Client: The target is an RsmD family RNA methyltransferase from Bacteroidota.

Target sequence: MRIISGKYKSRRIQVPASLKARPTTDFAKEGLFNVLNNLVEWDDLTALDLFTGTGSIAFELISRGASYVVGVEKNPLHYRFICKTQELLGAKELFLIRTDVFKYLQHVTQPFDLIFADPPYDLPDLEKIPEIIIRKELVKEGGFFVMEHSVKHDFSQLPHFRECRHYGNVHFSIFAF

Starting minibinder: NKFKKGFEELLELAKKWNLSPEQKEEAGILLALIYTASKVIAKAGPKNATEAQYEALEKYYKELKEVQAQ

Modelled complex:
């Protein structure tokens, strides 16, 4: 994976082929962050990265100036890879938690400036993730929630929906609070 | 540095708890939530931390104590 901008710009981190994560393509990631760059104040940003995967989004946020990122990743192979990458980059801003995202969401009540979620496209109850985040008020006023999904889902009728961007088969629904 | 000292003491106490695997996972989530909420409060300072941030921290400590009691 490649870090696009910020203090880790142009860093290349090799993702082992044995990791069976669906990585966001460089094209989709660049498109998303071009949009967010016009919306988000990077410095001192607090963020939550649900389904952290390889850490591509979490490390990008830190590279751009996020002061604190919580990553939630259930898979032990991904968790260990992210921890190793964190050590390599010296990314002290990442706090990685190995647990199920729905269990994490059950307990969390503090808000964040930005929440990103990239669930597996076939995850049961995937559509409940935006509902929980909205209902529990987990996004600070002026903040954003971004949900990655396929064309099979449409969140445009939910409260706080702002827009949906797509880059090939990758869709990002953006909510503004 | 009251929050840092309290957090380290809580970690040492939690290691001594005789928890099931499910209870260990729940305690781990709550400890992570306590840590992250404490960092936000410390960064913001007492005058800039919101009531919601303090309430979240209190809620997590209460829930963690309930896990210990089970």
């Amino acid at each position: 994976m490649r870090i696009i901008s910020g203090k880790y710009k142009s860093r290349r981190i090799q993702v082992p082929a044995s990791l069976k994560a669906r990585p966001t393509t460089d094209f989709a990631k660049e498109g998303l962050f071009n949009v967010l760059n016009n919306l988000v104040e990077w410095d001192d940003l607090t963020a939550l990265d649900l389904f952290t995967g390889t850490g591509s989004i979490a490390f990008e946020l830190i590279s751009r100036g996020a002061s604190y990122v919580v990553g939630v990743e259930k898979n032990p192979l991904h968790y260990r890879f992210i921890c190793k990458t964190q050590e390599l980059l010296g990314a002290k801003e990442l706090f990685l938690i190995r647990t199920d995202v729905f269990k994490y969401l059950q307990h969390v009540t503090q808000p964040f400036d930005l929440i990103f979620a990239d669930p597996p496209y076939d995850l049961p109850d995937l559509e409940k993730i935006p509902e929980i985040i909205i209902r529990k008020e987990l996004v600070k006023e002026g903040g954003f929630f971004v949900m990655e999904h396929s064309v099979k889902h449409d969140f445009s009728q939910l409260p706080h929906f702002r827009e949906c961007r797509h880059y090939g088969n990758v869709h990002f629904s953006i909510f503004a609070f | 540095n009251k929050f840092k000292k309290g957090f380290e003491e809580l970690l040492e106490l939690a290691k001594k708890w005789n928890l099931s695997p499910e209870q260990k996972e729940e305690a781990g989530i709550l400890l992570a939530l306590i840590y992250t909420a404490s960092k936000v409060i410390a960064k913001a300072g007492p005058k800039n931390a919101t009531e919601a941030q303090y309430e979240a921290l209190e809620k997590y400590y209460k829930e963690l104590k309930e896990v210990q009691a089970q």

Consultant: All structures and binding changes discussed here are computational predictions, not experimental observations.

Client: What happens with A32I+L33M+Y60T?

Consultant: It ranks lower, so the start remains the working design. Originally, binder A32 rests against target I97, and binder L33 against target Y104, H107 and V108. Binder Y60 touches target V108 and hydrogen-bonds to T109 and Q110. The mutant has no reliable modelled placement, and no single replacement can be blamed.

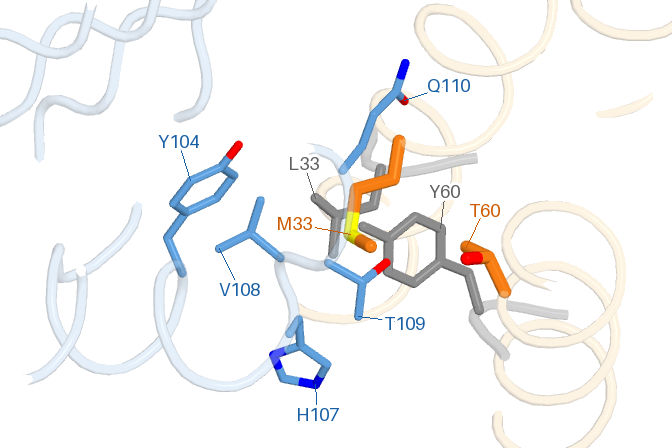
L33M+Y60T beside target Y104, H107, V108, T109 and Q110, with old side chains gray, new ones orange and target residues blue. In every panel, a dashed line is a polar contact in that particular model; only those that persist from model to model count as bonds in the text.

Client: And Q53Y, in the binder's third helix?

Consultant: Predicted binding is weaker, and Q53 stays. The glutamine only grazes target K140. With tyrosine the binder cannot be placed with confidence, which so faint a contact does not explain.

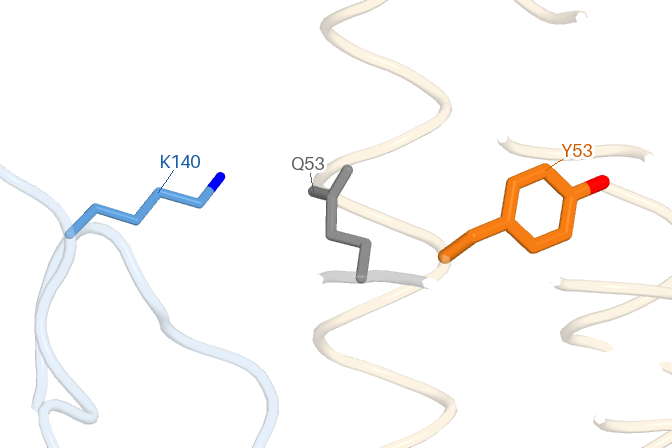
Q53Y overlaid on the earlier pose, near target K140.

Client: How does Y35F+V40T fare?

Consultant: Computed binding goes up, making this the working design. Both sites lie in the binder's second helix. Y35 leans on target F95, while F35, lacking the hydroxyl, also reaches target Y68. V40 merely brushes target T46, whereas T40 hydrogen-bonds to target Q110.

The binder also shifts: its F7 and L11 meet target F95, its E26 and L30 leave target H107, and its L33 leaves target Y104. Better coverage of the aromatic patch may contribute, but neither replacement is isolated.

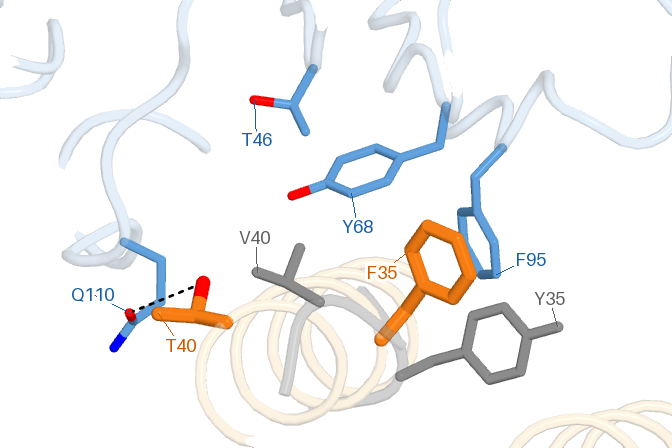
Y35F+V40T with target T46, Y68, F95 and Q110.

Client: What about E25Q+A32M?

Consultant: It is predicted to be very damaging and is dropped. Binder Q25 keeps the hydrogen bond to target T99 but loses the glutamate's salt bridge to target K103. Binder M32 touches target F95 and I97, as alanine does. The pose moves, pulling binder F7 and L11 off target F95, and binder F35 off target Y68. Either lost charge or added bulk could be responsible.

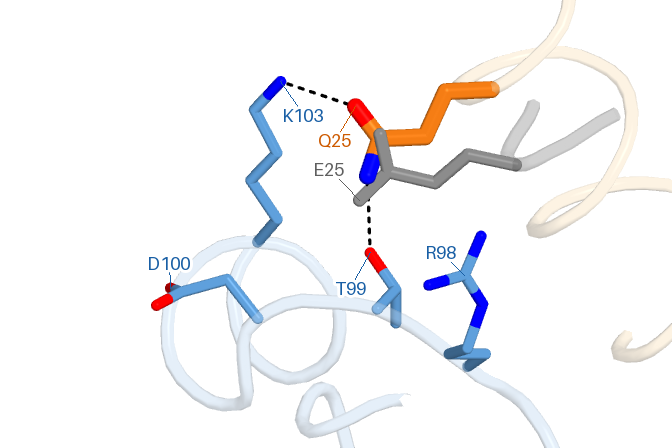
E25Q with target R98, T99, D100 and K103.

Client: What does E25Q do alone?

Consultant: It ranks far below the working design, so E25 stays. Glutamine hydrogen-bonds to target K103, but the salt bridge and the bond to target T99 are gone, and the same aromatic contacts disappear as the binder shifts. Since the two side chains are nearly the same shape, the negative charge probably helps anchor the pose.

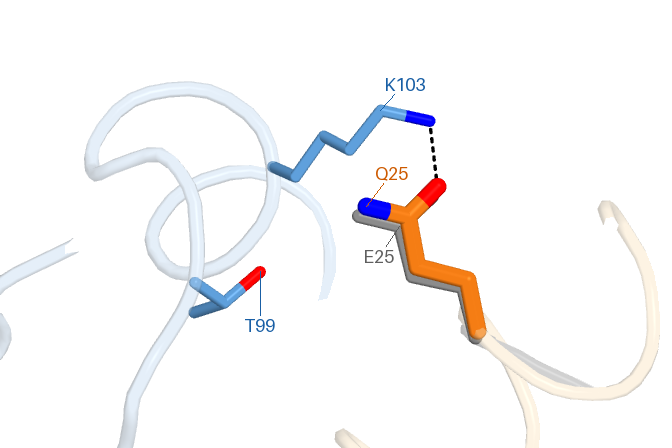
E25Q near target T99 and K103, with the old binder overlaid on the new pose.

Client: And A56L?

Consultant: This mutant ranks higher and is carried forward. In the working design, A56 on the third helix has no lasting contact with the target. Leucine reaches target Q110, so its extra length plausibly fills a gap.

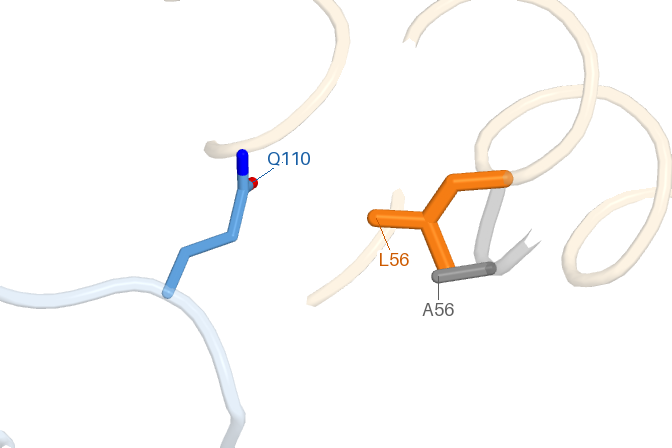
A56L beside target Q110.

Client: What comes of T36V?

Consultant: Predicted binding is stronger, and V36 joins the working design. Threonine sits against target Y68 and F112; valine keeps both and adds target Q110. Exchanging a hydroxyl for a methyl preserves the size and branching, and probably suits those aromatic neighbours because burying an unpaired hydroxyl is costly.

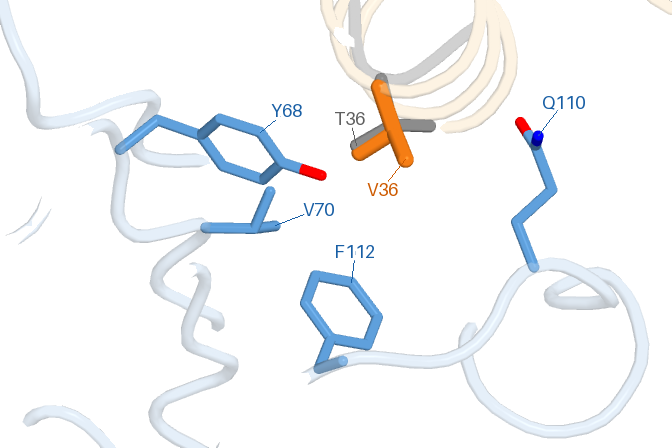
T36V among target Y68, V70, Q110 and F112.

Client: How about K39M+Y60E?

Consultant: The pair is predicted to be tolerated, without a gain, and is not kept. Binder M39 lies against target Y68, as lysine does. Binder E60 loses the tyrosine's hydrogen bond to target T109. Elsewhere, binder K43 gains a hydrogen bond to the backbone of target D44, while the backbone of binder A37 loses one to target Q110. These changes may offset each other or simply matter little.

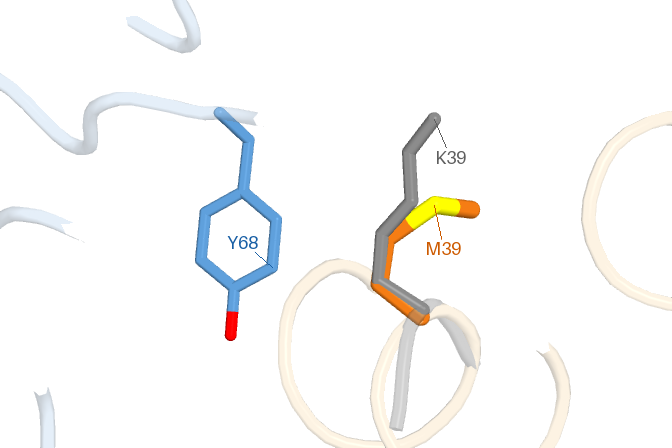
K39M beside target Y68.

Client: What is the effect of V36F?

Consultant: Computed binding goes down sharply, so valine stays. Phenylalanine retains target Y68, Q110 and F112 and adds T46 and P111, but neighbouring binder F35 loses target V70. The ring may be too large to let the helix settle. Touching more residues need not mean fitting better.

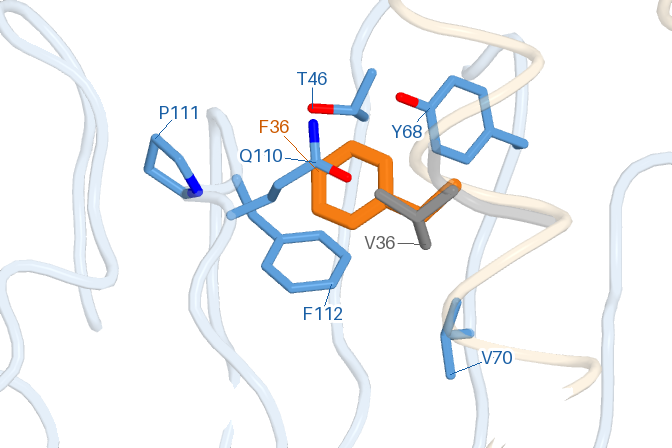
V36F among target T46, Y68, V70, Q110, P111 and F112.

Client: And K39N+E66A?

Consultant: It ranks about level, leaving the working design as it is. Binder N39 preserves the contact with target Y68, and binder position 66 has no steady partner in either form. Binder K43 again bonds to the backbone of target D44, with no evident benefit.

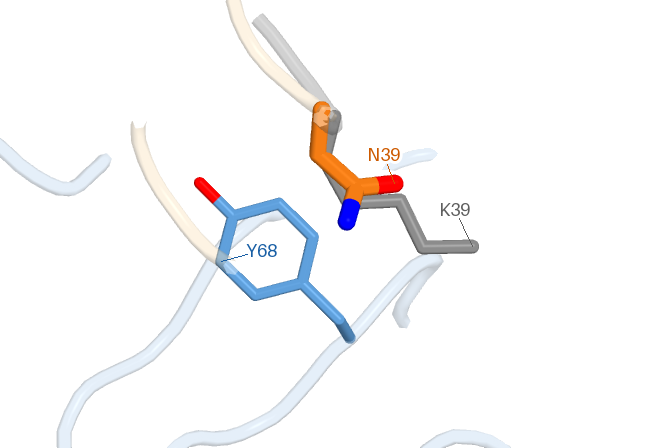
K39N beside target Y68.

Client: What does G6A do?

Consultant: Predicted binding is essentially unchanged, and G6 remains. Alanine generally favors a helix more than glycine does, but neither engages the target from this site in the binder's first helix.

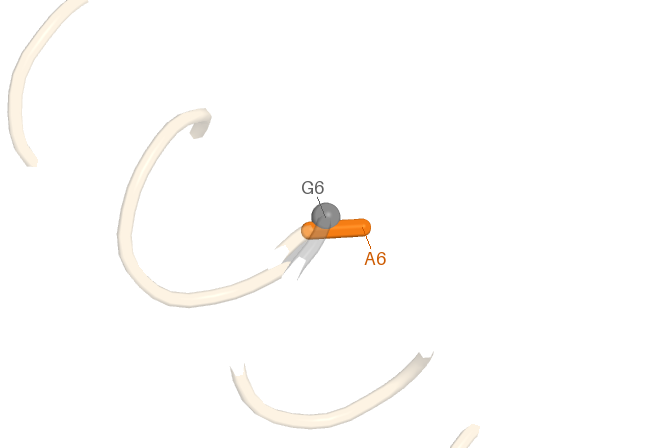
G6A, with no target residue near enough to draw.

Client: How does L11V+F35D+A37L turn out?

Consultant: It is far less likely to bind, by the model, and is discarded. In the working design, L11 touches target F95, F35 covers target Y68, V70 and F95, and the A37 backbone bonds to target Q110. The mutant has no dependable pose. A charged aspartate on that hydrophobic patch is a reasonable suspect, though the other replacements could contribute.

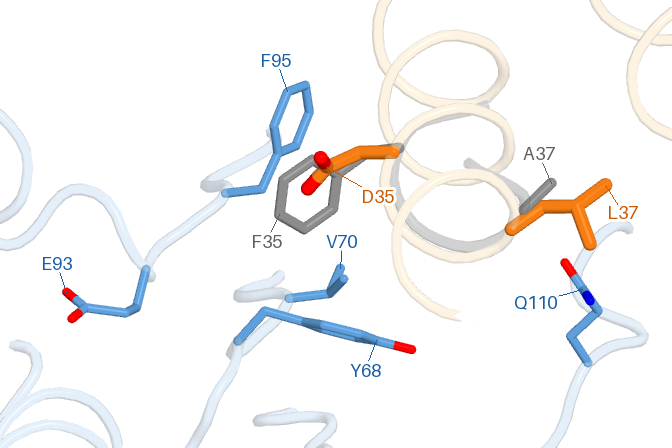
F35D+A37L overlaid on the earlier pose, with target Y68, V70, E93, F95 and Q110.

Client: And F3Y+L11H+K39N?

Consultant: The combination is predicted to be advantageous, and all three enter the working design. Binder position 3 has no stable target contact before or after. Binder H11 takes over leucine's contact with target F95, and binder N39 takes over lysine's with target Y68. Histidine might pair well with the phenylalanine ring, but the unchanged partners do not explain the gain or show which replacement supplies it.

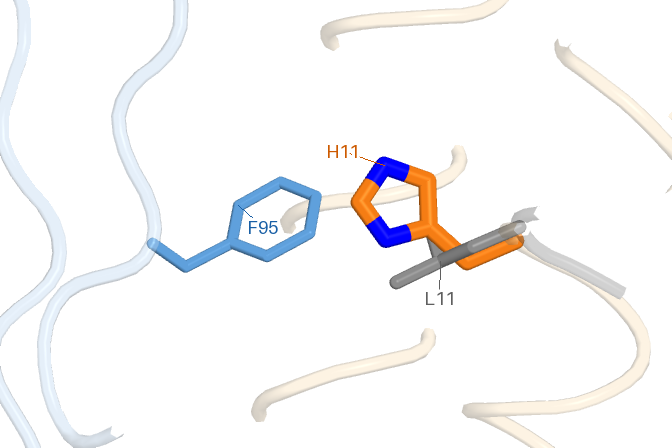
L11H beside target F95.

Client: What happens with Y60F?

Consultant: Computed binding holds steady, and Y60 is retained. Removing the hydroxyl removes the hydrogen bond to target T109, leaving only a glancing touch. That bond therefore seems to contribute little in this pose.

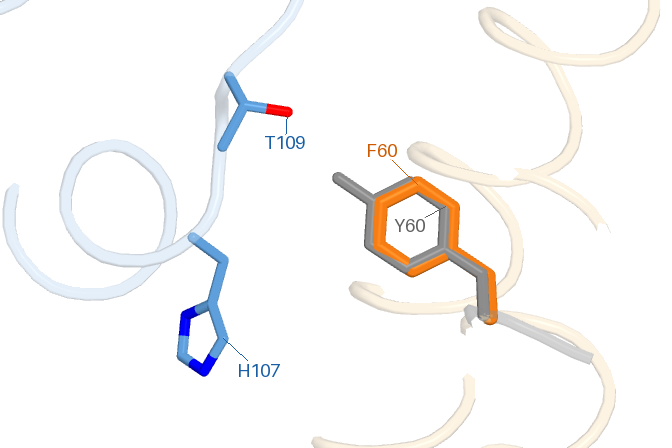
Y60F with target H107 and T109.

Client: What about K47E?

Consultant: The charge reversal is predicted to be tolerated, but it brings no advantage and is left out. This binder loop position has no persistent target contact with either charge.

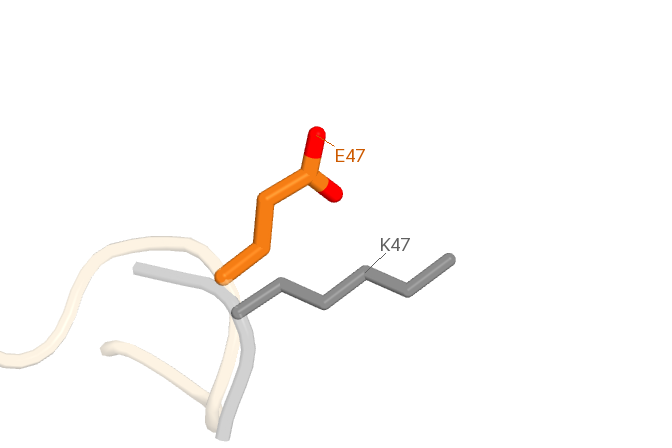
K47E, with no target residue within drawing range.

Client: And F35I+Y60H?

Consultant: Predicted binding is much weaker, so neither is adopted. Where binder F35 spans target Y68, V70 and F95, isoleucine reaches only F95. Binder H11, L31 and A32 all lose target F95, and binder H60 lacks the bond to target T109. New contacts, including a salt bridge from binder K43 to target D113, do not compensate. Since Y60F is tolerated, losing the ring at 35 is the likelier cause, though it is not isolated.

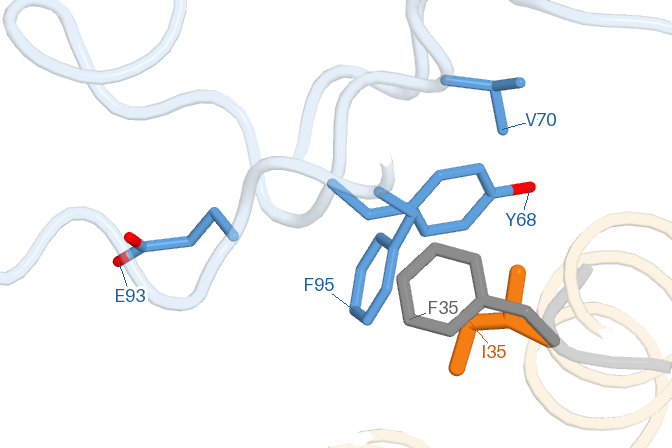
F35I with target Y68, V70, E93 and F95.

Client: Which design is best overall?

Consultant: The one carrying F3Y+L11H+Y35F+T36V+K39N+V40T+A56L. It ranks far higher than the start, and its interface is predicted with confidence.

Final sequence: NKYKKGFEELHELAKKWNLSPEQKEEAGILLALIFVASNTIAKAGPKNATEAQYELLEKYYKELKEVQAQ

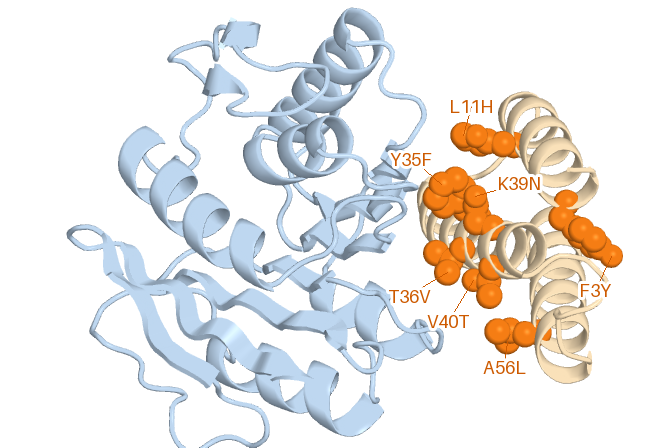
The final complex, with the target pale blue, the binder pale orange and side chains that differ from the start as orange spheres.

Client: So what does this target want from a binder?

Consultant: The predictions favor a helix with a closely fitting nonpolar face over target Y68, V70, F95 and F112. That means phenylalanine at binder position 35 and a compact valine at 36, with binder F7, H11, L31 and A32 gathered around target F95. They also favor glutamate at binder position 25, paired with target K103 and T99, and leucine at 56, reaching target Q110.

Binder position 39 accepts several side chains, while 6, 47 and the hydroxyl of Y60 appear to matter little. The predictions argue against neutralizing E25 or putting a bulky ring at 36 and, less certainly because those mutants carry other replacements, against trading F35 for a charged or smaller branched residue.